The target is an Mce protein from Mycobacteriaceae.

Target sequence: MTIVETPSAQAAQEIPAAPPRRTRWRRAARATAVFGAAAVLAGSGYQSWLLYQQHLSGVAAREALDAATQYAVTLTTANPATVDRQISELLDRSTGTFHDRYAKQSSELRAMLVANQVTTSGTVVDSAVKSADATNATVLLFVEQTFTSAALKQAPAGRPEAPPDITAMAFSLRKVAGRWLVNDVAAGQQQR

Starting minibinder: DKKKRFNEKRKELYEKIIEIFKKSDSERREEFIKFFEELFKDPDIDPASLFREFWYFVLFGPD

A model of the two together, with the target as the first chain:
């Protein structure tokens, strides 16, 4: 009966109204305040974490230096009466490469020291911490070591005292179960 | 007499050092033996110097 045709009905589409500007502004203000507070807390936490890490590194450096110094003196100070205790102590305070090397070599060092009645003494004459963090450290020590033995005939001094030999030693240490253990020792004198 | 004891002691020590390195399973044992052979060629090197070099090589030498 009746045919209806509408050529242009597109203008009748309604677009949902945007939320009131005042409501969007209050959400934006809260979001800004929340992000601002979160940024302050994150920044403060990060700064506190950085200061704590710096403190731990300073403590680690001092602890590692003390451990390396004690180890170096024990490593370079021995006589036939003390060498067995020295070996036990050095193994107990080492790990990794140096522990395994010393464990293999110590009986021959002991036998040679006792057989030749050698007394050796070492003094740390200079030191530096190259790097340290909570679990790892590298320490440089300069150790003055003397060897004496009546059986080996130290050359009698017919001339002025020579300067002592100083060995530069690089100690790598790891903190294991609260203890700084020596993992590796390298020395410049092996190039002689 | 003193010269004899000097030579006997340095030879005794040298031979022990060489035997220790010969029994080593280090890849560089021939290099270590050669080093001490050259060191021993100096007729004036004293036993204490040989011991000192041995001590350092054992403690700080490569495996």
């Amino acid at each position: 009966m009746t045919i209806v045709e509408t050529p242009s009905a597109q203008a009748a589409q309604e677009i949902p109204a945007a939320p009131p500007r005042r409501t969007r502004w209050r959400r934006a203000a809260r979001a800004t305040a929340v992000f601002g507070a979160a940024a302050v807390l994150a920044g403060s936490g990060y700064q506190s974490w950085l200061l704590y890490q710096q403190h731990l590194s300073g403590v680690a450096a001092r602890e590692a230096l003390d451990a390396a110094t004690q180890y170096a003196v024990t490593l370079t100070t021995a006589n036939p009466a003390t060498v067995d205790r020295q070996i036990s102590e050095l193994l107990d305070r080492s790990t990794g490469t140096f522990h395994d090397r010393y464990a293999k070599q110590s009986s021959e060092l002991r036998a040679m020291l006792v057989a030749n009645q050698v007394t050796t003494s070492g003094t740390v004459v200079d030191s530096a911490v190259k790097s340290a963090d909570a679990t790892n450290a590298t320490v440089l020590l300069f150790v003055e070591q003397t060897f004496t033995s009546a059986a080996l005939k130290q050359a009698p001094a017919g001339r002025p005292e020579a300067p002592p030999d100083i060995t530069a030693m690089a100690f790598s240490l790891r903190k294991v179960a609260g203890r700084w253990l020596v993992n590796d020792v390298a020395a410049g004198q092996q190039q002689r | 007499d003193k010269k004899k004891r000097f030579n006997e002691k340095r030879k005794e020590l040298y031979e022990k050092i060489i035997e220790i390195f010969k029994k080593s399973d280090s890849e560089r044992r021939e290099e270590f033996i050669k080093f001490f052979e050259e060191l021993f060629k100096d007729p004036d090197i004293d036993p204490a110097s040989l011991f000192r070099e041995f001590w350092y090589f054992v403690l700080f030498g490569p495996d």

All structures and binding effects described here are predicted by computation, and none is an experimental result.

The first step edits tryptophan 55 to leucine in the binder's third helix, where the large ring rests on the target's Leu109, Leu113 and Phe147. Computed binding goes down. Leucine still reaches Leu109 and Phe147 but misses Leu113, and the binder's Tyr56 loses its hydrogen bond to the target's Gln145. The smaller side chain probably underfills this hydrophobic patch. The starting design remains the template, the best design so far, on which each edit is made and judged.

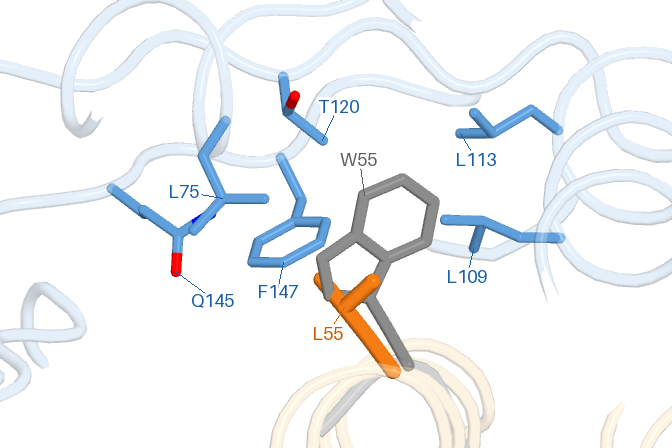
Tryptophan 55 to leucine near the target's Leu109, Leu113 and Phe147, with the old side chain gray, the new one orange and target residues blue. In every panel, a dashed line is a polar contact in that particular model; the text goes by what most predictions agree on, which may be fewer bonds.

The next step changes proline 62 to lysine in the binder's tail, where proline only grazes the target's Arg101. Computed binding is about the same, and the template keeps proline. Lysine finds no steady partner. The binder's Gly61 and Asp63 lose their hydrogen bond and salt bridge to Arg101, while its Phe54 and Phe60 gain packing. Either these changes balance or the tail contributes little.

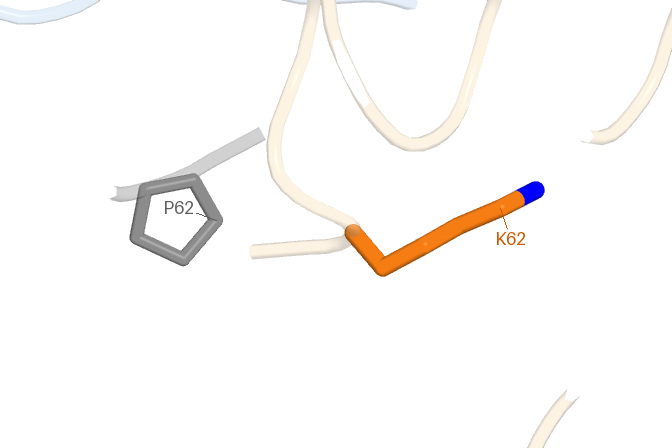
Proline 62 to lysine, with the old binder overlaid on the new pose and no target residue near enough to show.

Leucine 59 to glutamine alters a third-helix residue that packs against the target's Leu75, Tyr102 and Leu109 and makes a backbone hydrogen bond to Arg101. The edit is expected to neither help nor hurt, and is not kept. Glutamine gives up Tyr102 and the hydrogen bond but holds both leucines, perhaps because its methylene groups supply enough of the same packing.

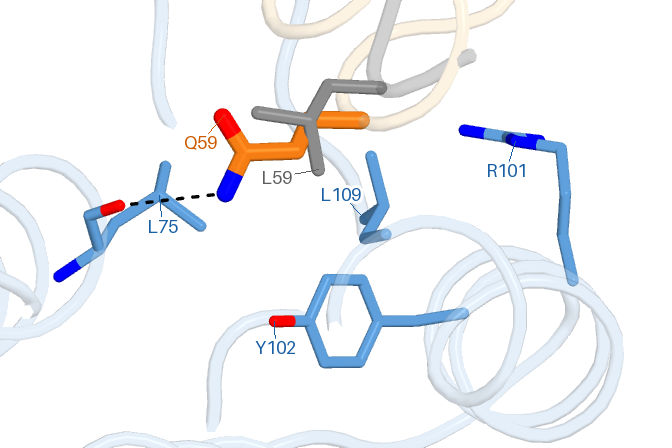
Leucine 59 to glutamine beside the target's Leu75, Arg101, Tyr102 and Leu109.

In the binder's second helix, phenylalanine 32 has no steady contact with the target, and this step edits it to methionine. Computed binding goes up, so Met32 enters the template. Methionine makes no steady contact here either, which leaves the gain unexplained by the interface. A flexible side chain might let the binder's helices settle differently, but that is conjecture.

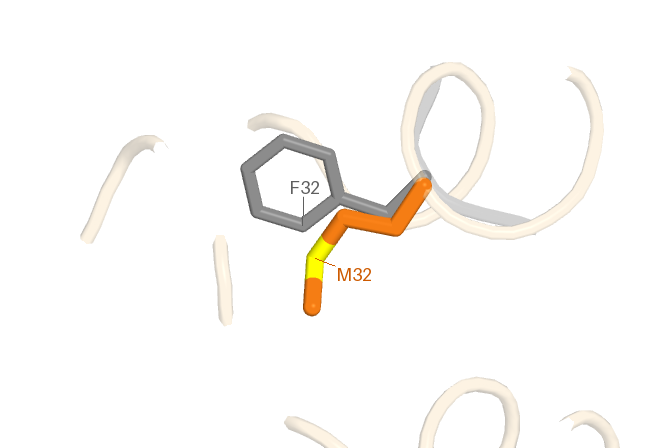
Phenylalanine 32 to methionine, with no target residue close enough to draw.

Phenylalanine 6 to tyrosine adds a hydroxyl to a first-helix ring that lies against the target's Gln154, Ala155 and Pro156. Computed binding holds level and the template is unchanged. Tyrosine packs on the same residues, and its hydroxyl apparently finds nothing useful to do.

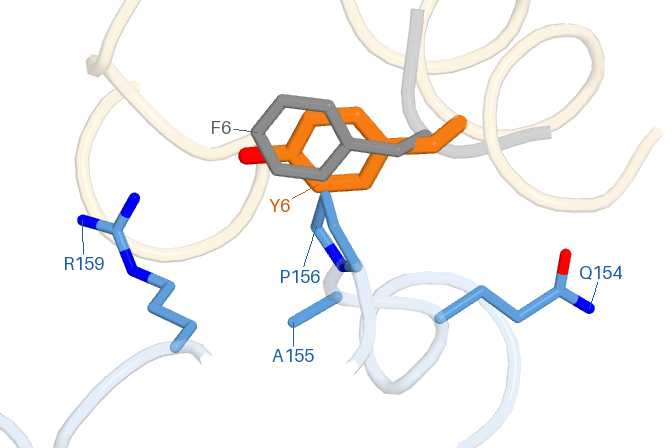
Phenylalanine 6 to tyrosine near the target's Gln154, Ala155 and Pro156.

Back on the third helix, the edit is arginine 52 to tryptophan. Arginine packs on the target's Phe147 and Asp165 and forms a salt bridge with the latter. This is expected to hurt, and arginine stays. Tryptophan keeps Phe147 and adds Gln145, but cannot pair with the aspartate. Arginine likely suits this spot because its aliphatic stem covers the ring while its tip meets the charge.

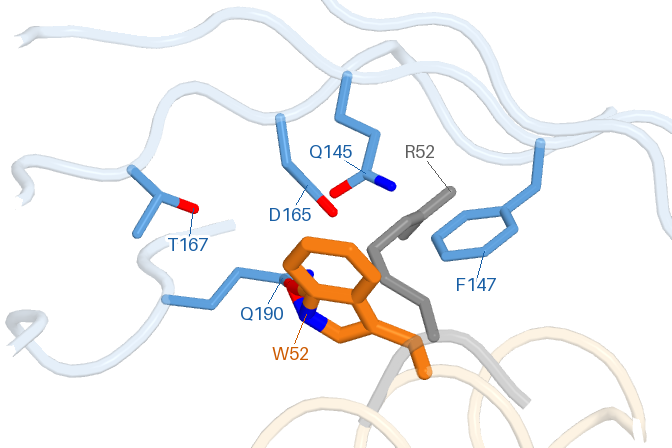
Arginine 52 to tryptophan among the target's Gln145, Phe147 and Asp165.

Aspartate 44 to arginine reverses the charge of a binder loop residue that just brushes the target's Arg159. There is no real change in computed binding, so the edit is dropped. The new arginine makes equally faint contact, which suggests that the two side chains are too loosely associated for charge to matter.

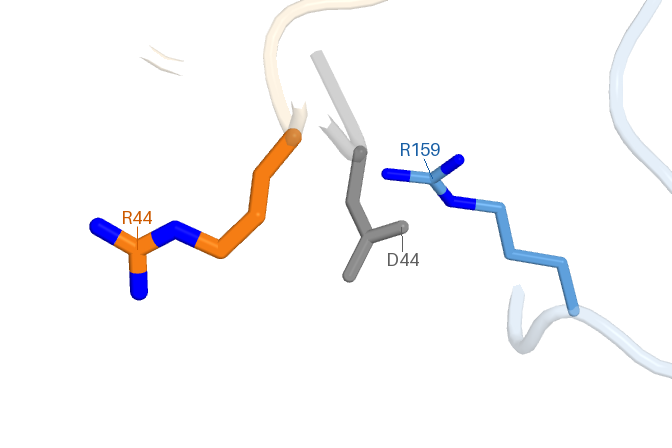
Aspartate 44 to arginine near the target's Arg159.

The following step takes the same lightly touching residue and edits aspartate 44 to tryptophan. Again computed binding stays about level, and the template retains aspartate. Tryptophan does pack on the target's Arg159 and makes a backbone hydrogen bond with it. With acidic, basic and aromatic residues faring alike, this loop seems to lie outside the part of the interface that counts.

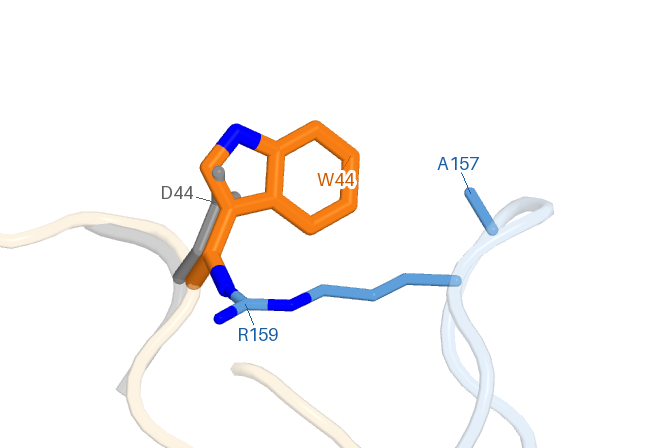
Aspartate 44 to tryptophan near the target's Ala157 and Arg159.

Leucine 13 to phenylalanine enlarges a first-helix residue in slight contact with the target's Met112, Asn116 and Leu152. Computed binding goes down, and leucine is retained. The ring packs more firmly on Met112 and Asn116, but the binder's Phe51 loses its contact with Leu152. The added bulk may disturb the fit of its neighbours.

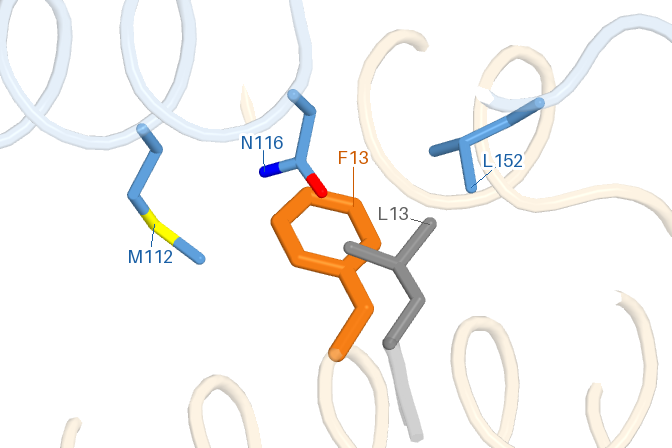
Leucine 13 to phenylalanine near the target's Met112, Asn116 and Leu152.

Phenylalanine 51 to tyrosine changes a third-helix residue surrounded by the target's Met112, Leu113, Val118, Phe147 and Leu152. The edit is expected to help, and Tyr51 joins Met32 in the template. Tyrosine trades Leu152 for Leu109, keeps the other packing and hydrogen bonds to the Leu109 backbone. The binder's Leu13 and Ile17 also settle against Met112, although its Phe6 and Leu59 lose some packing. The likely benefit is a ring that still fills the hydrophobic site while its hydroxyl finds a polar partner.

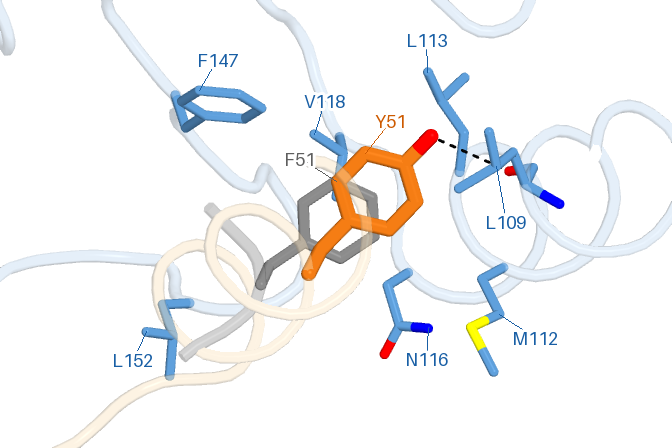
Phenylalanine 51 to tyrosine among the target's Leu109, Met112, Leu113, Val118 and Phe147.

One turn earlier on that helix, alanine 48 sits against the target's Phe147, Thr148 and Ser149, and the step edits it to isoleucine. Computed binding hardly moves, so alanine stays. Isoleucine exchanges Ser149 for Leu152, while the binder's first helix gains contacts around the target's Leu152 and loses them at Met112 and Asn116. The larger residue seems to redistribute packing without improving it.

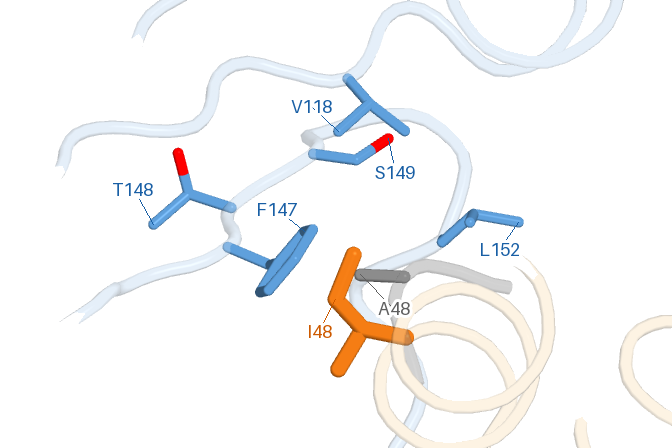
Alanine 48 to isoleucine near the target's Phe147, Thr148, Ser149 and Leu152.

Glutamate 53 to arginine reverses another charge on the third helix. In the template this glutamate has no steady target contact, though in the starting design it forms a salt bridge with the target's Arg192. Computed binding goes down sharply, and the edit is discarded. Arginine only skims the target's Gln191, while the binder's Leu59 shifts its packing and Gly61 loses a hydrogen bond to the target's Arg101. These changes hardly account for so large a drop. Repulsion from Arg192 or from the binder's own Arg52 is possible.

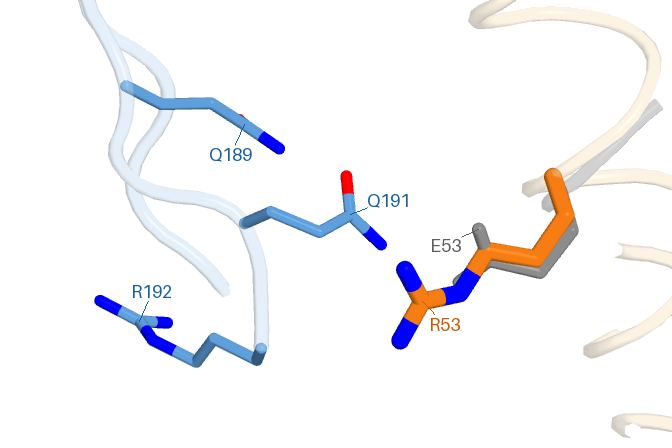
Glutamate 53 to arginine near the target's Gln189, Gln191 and Arg192.

Tyrosine 56 to phenylalanine removes the hydroxyl from a third-helix ring that packs on the target's Thr167. The expected effect is neutral, and the template keeps tyrosine. Phenylalanine holds Thr167 and adds Gln189, while the binder's Phe60 loses the target's Met169. The hydroxyl has no steady hydrogen bond to the target in this template, which is probably why it can be spared.

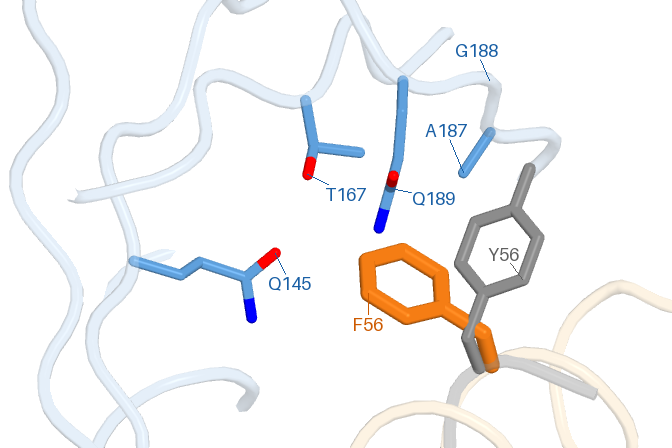
Tyrosine 56 to phenylalanine near the target's Thr167 and Gln189.

Isoleucine 17 to asparagine puts a polar side chain on the first helix, where isoleucine packs on the target's Met112. Computed binding goes up, and Asn17 is carried into the template. Asparagine hydrogen bonds to the target's Asn116, and the binder's Lys16 bonds to the backbone of the target's Ala115. The binder's Ile20 gains Ala111 and its Phe21 gains Met112, as Leu13 and Pro47 give up contacts. The helix appears to reseat itself, with amide meeting amide and another residue covering the methionine.

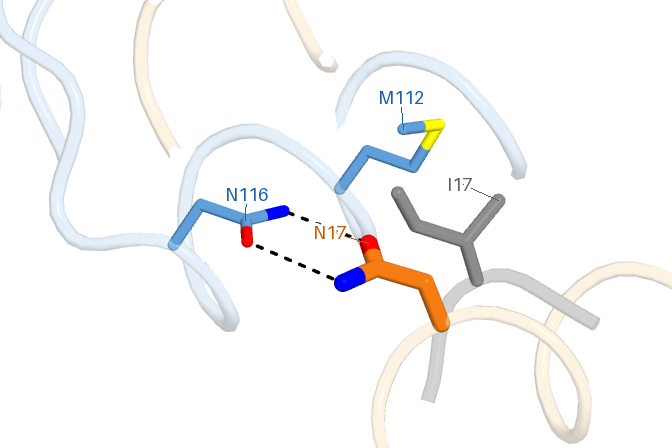
Isoleucine 17 to asparagine near the target's Met112 and Asn116, with the old binder overlaid on the new pose.

Tyrosine 56 to phenylalanine is then tried on the new template, where tyrosine hydrogen bonds to the target's Asp165 and Thr167 and packs on Thr167 and Gln190. Here computed binding goes down, and tyrosine stays. Phenylalanine keeps only the Thr167 packing, the pose shifts, and the binder's Lys16 and Asn17 lose their hydrogen bonds to the target. The hydroxyl now has partners and probably helps hold the pose, which would explain why the same edit has different outcomes on the two templates.

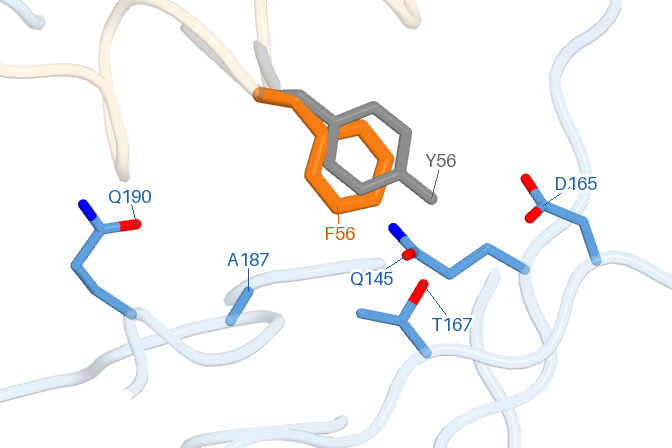
Tyrosine 56 to phenylalanine near the target's Asp165, Thr167 and Gln190.

The best design overall carries Asn17, Met32 and Tyr51. Its computed binding is far above that of the starting design, and its interface is predicted with confidence.

Final minibinder: DKKKRFNEKRKELYEKNIEIFKKSDSERREEMIKFFEELFKDPDIDPASLYREFWYFVLFGPD

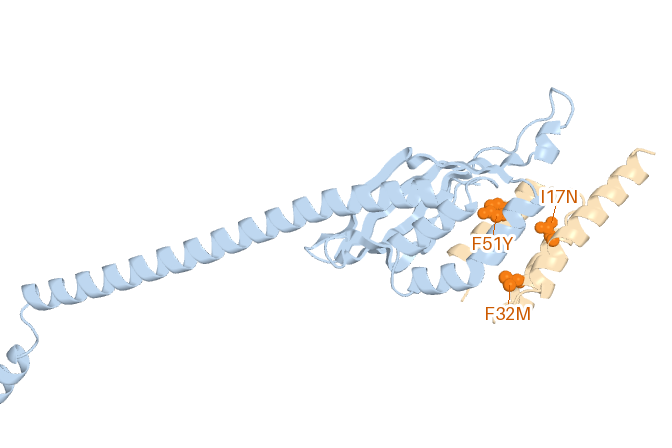
The final complex, with the target pale blue, the binder pale orange and the side chains that differ from the start as orange spheres.

The predictions favor a binder that lays large aromatic residues on the target's hydrophobic patch of Leu109, Met112, Leu113, Val118 and Phe147. Binder positions 51 and 55 carry this contact, with tyrosine preferred to phenylalanine at 51 and tryptophan to leucine at 55. Tyr51 keeps its packing in the final model, although its bond to the Leu109 backbone is no longer seen. The binder's Phe54, Val58, Leu59 and Phe60 extend the packing toward the target's Leu75, Tyr102 and Met169, and position 59 tolerates glutamine.

Around that core, the predictions favor matched polar groups: the binder's Arg52 for the target's Asp165, its Tyr56 hydroxyl for Asp165 and Thr167, and its Asn17 for Asn116. Methionine is favored at binder position 32 and reaches the target's Glu108 in the final model, though the reason for its original benefit remains unclear.

The edits expected to hurt are arginine at binder position 53 above all, phenylalanine at 13, leucine at 55, tryptophan at 52, and removal of the Tyr56 hydroxyl once it has partners. The substitutions tried at 6, 44, 48 and 62 leave computed binding about where it was, even when they add contacts.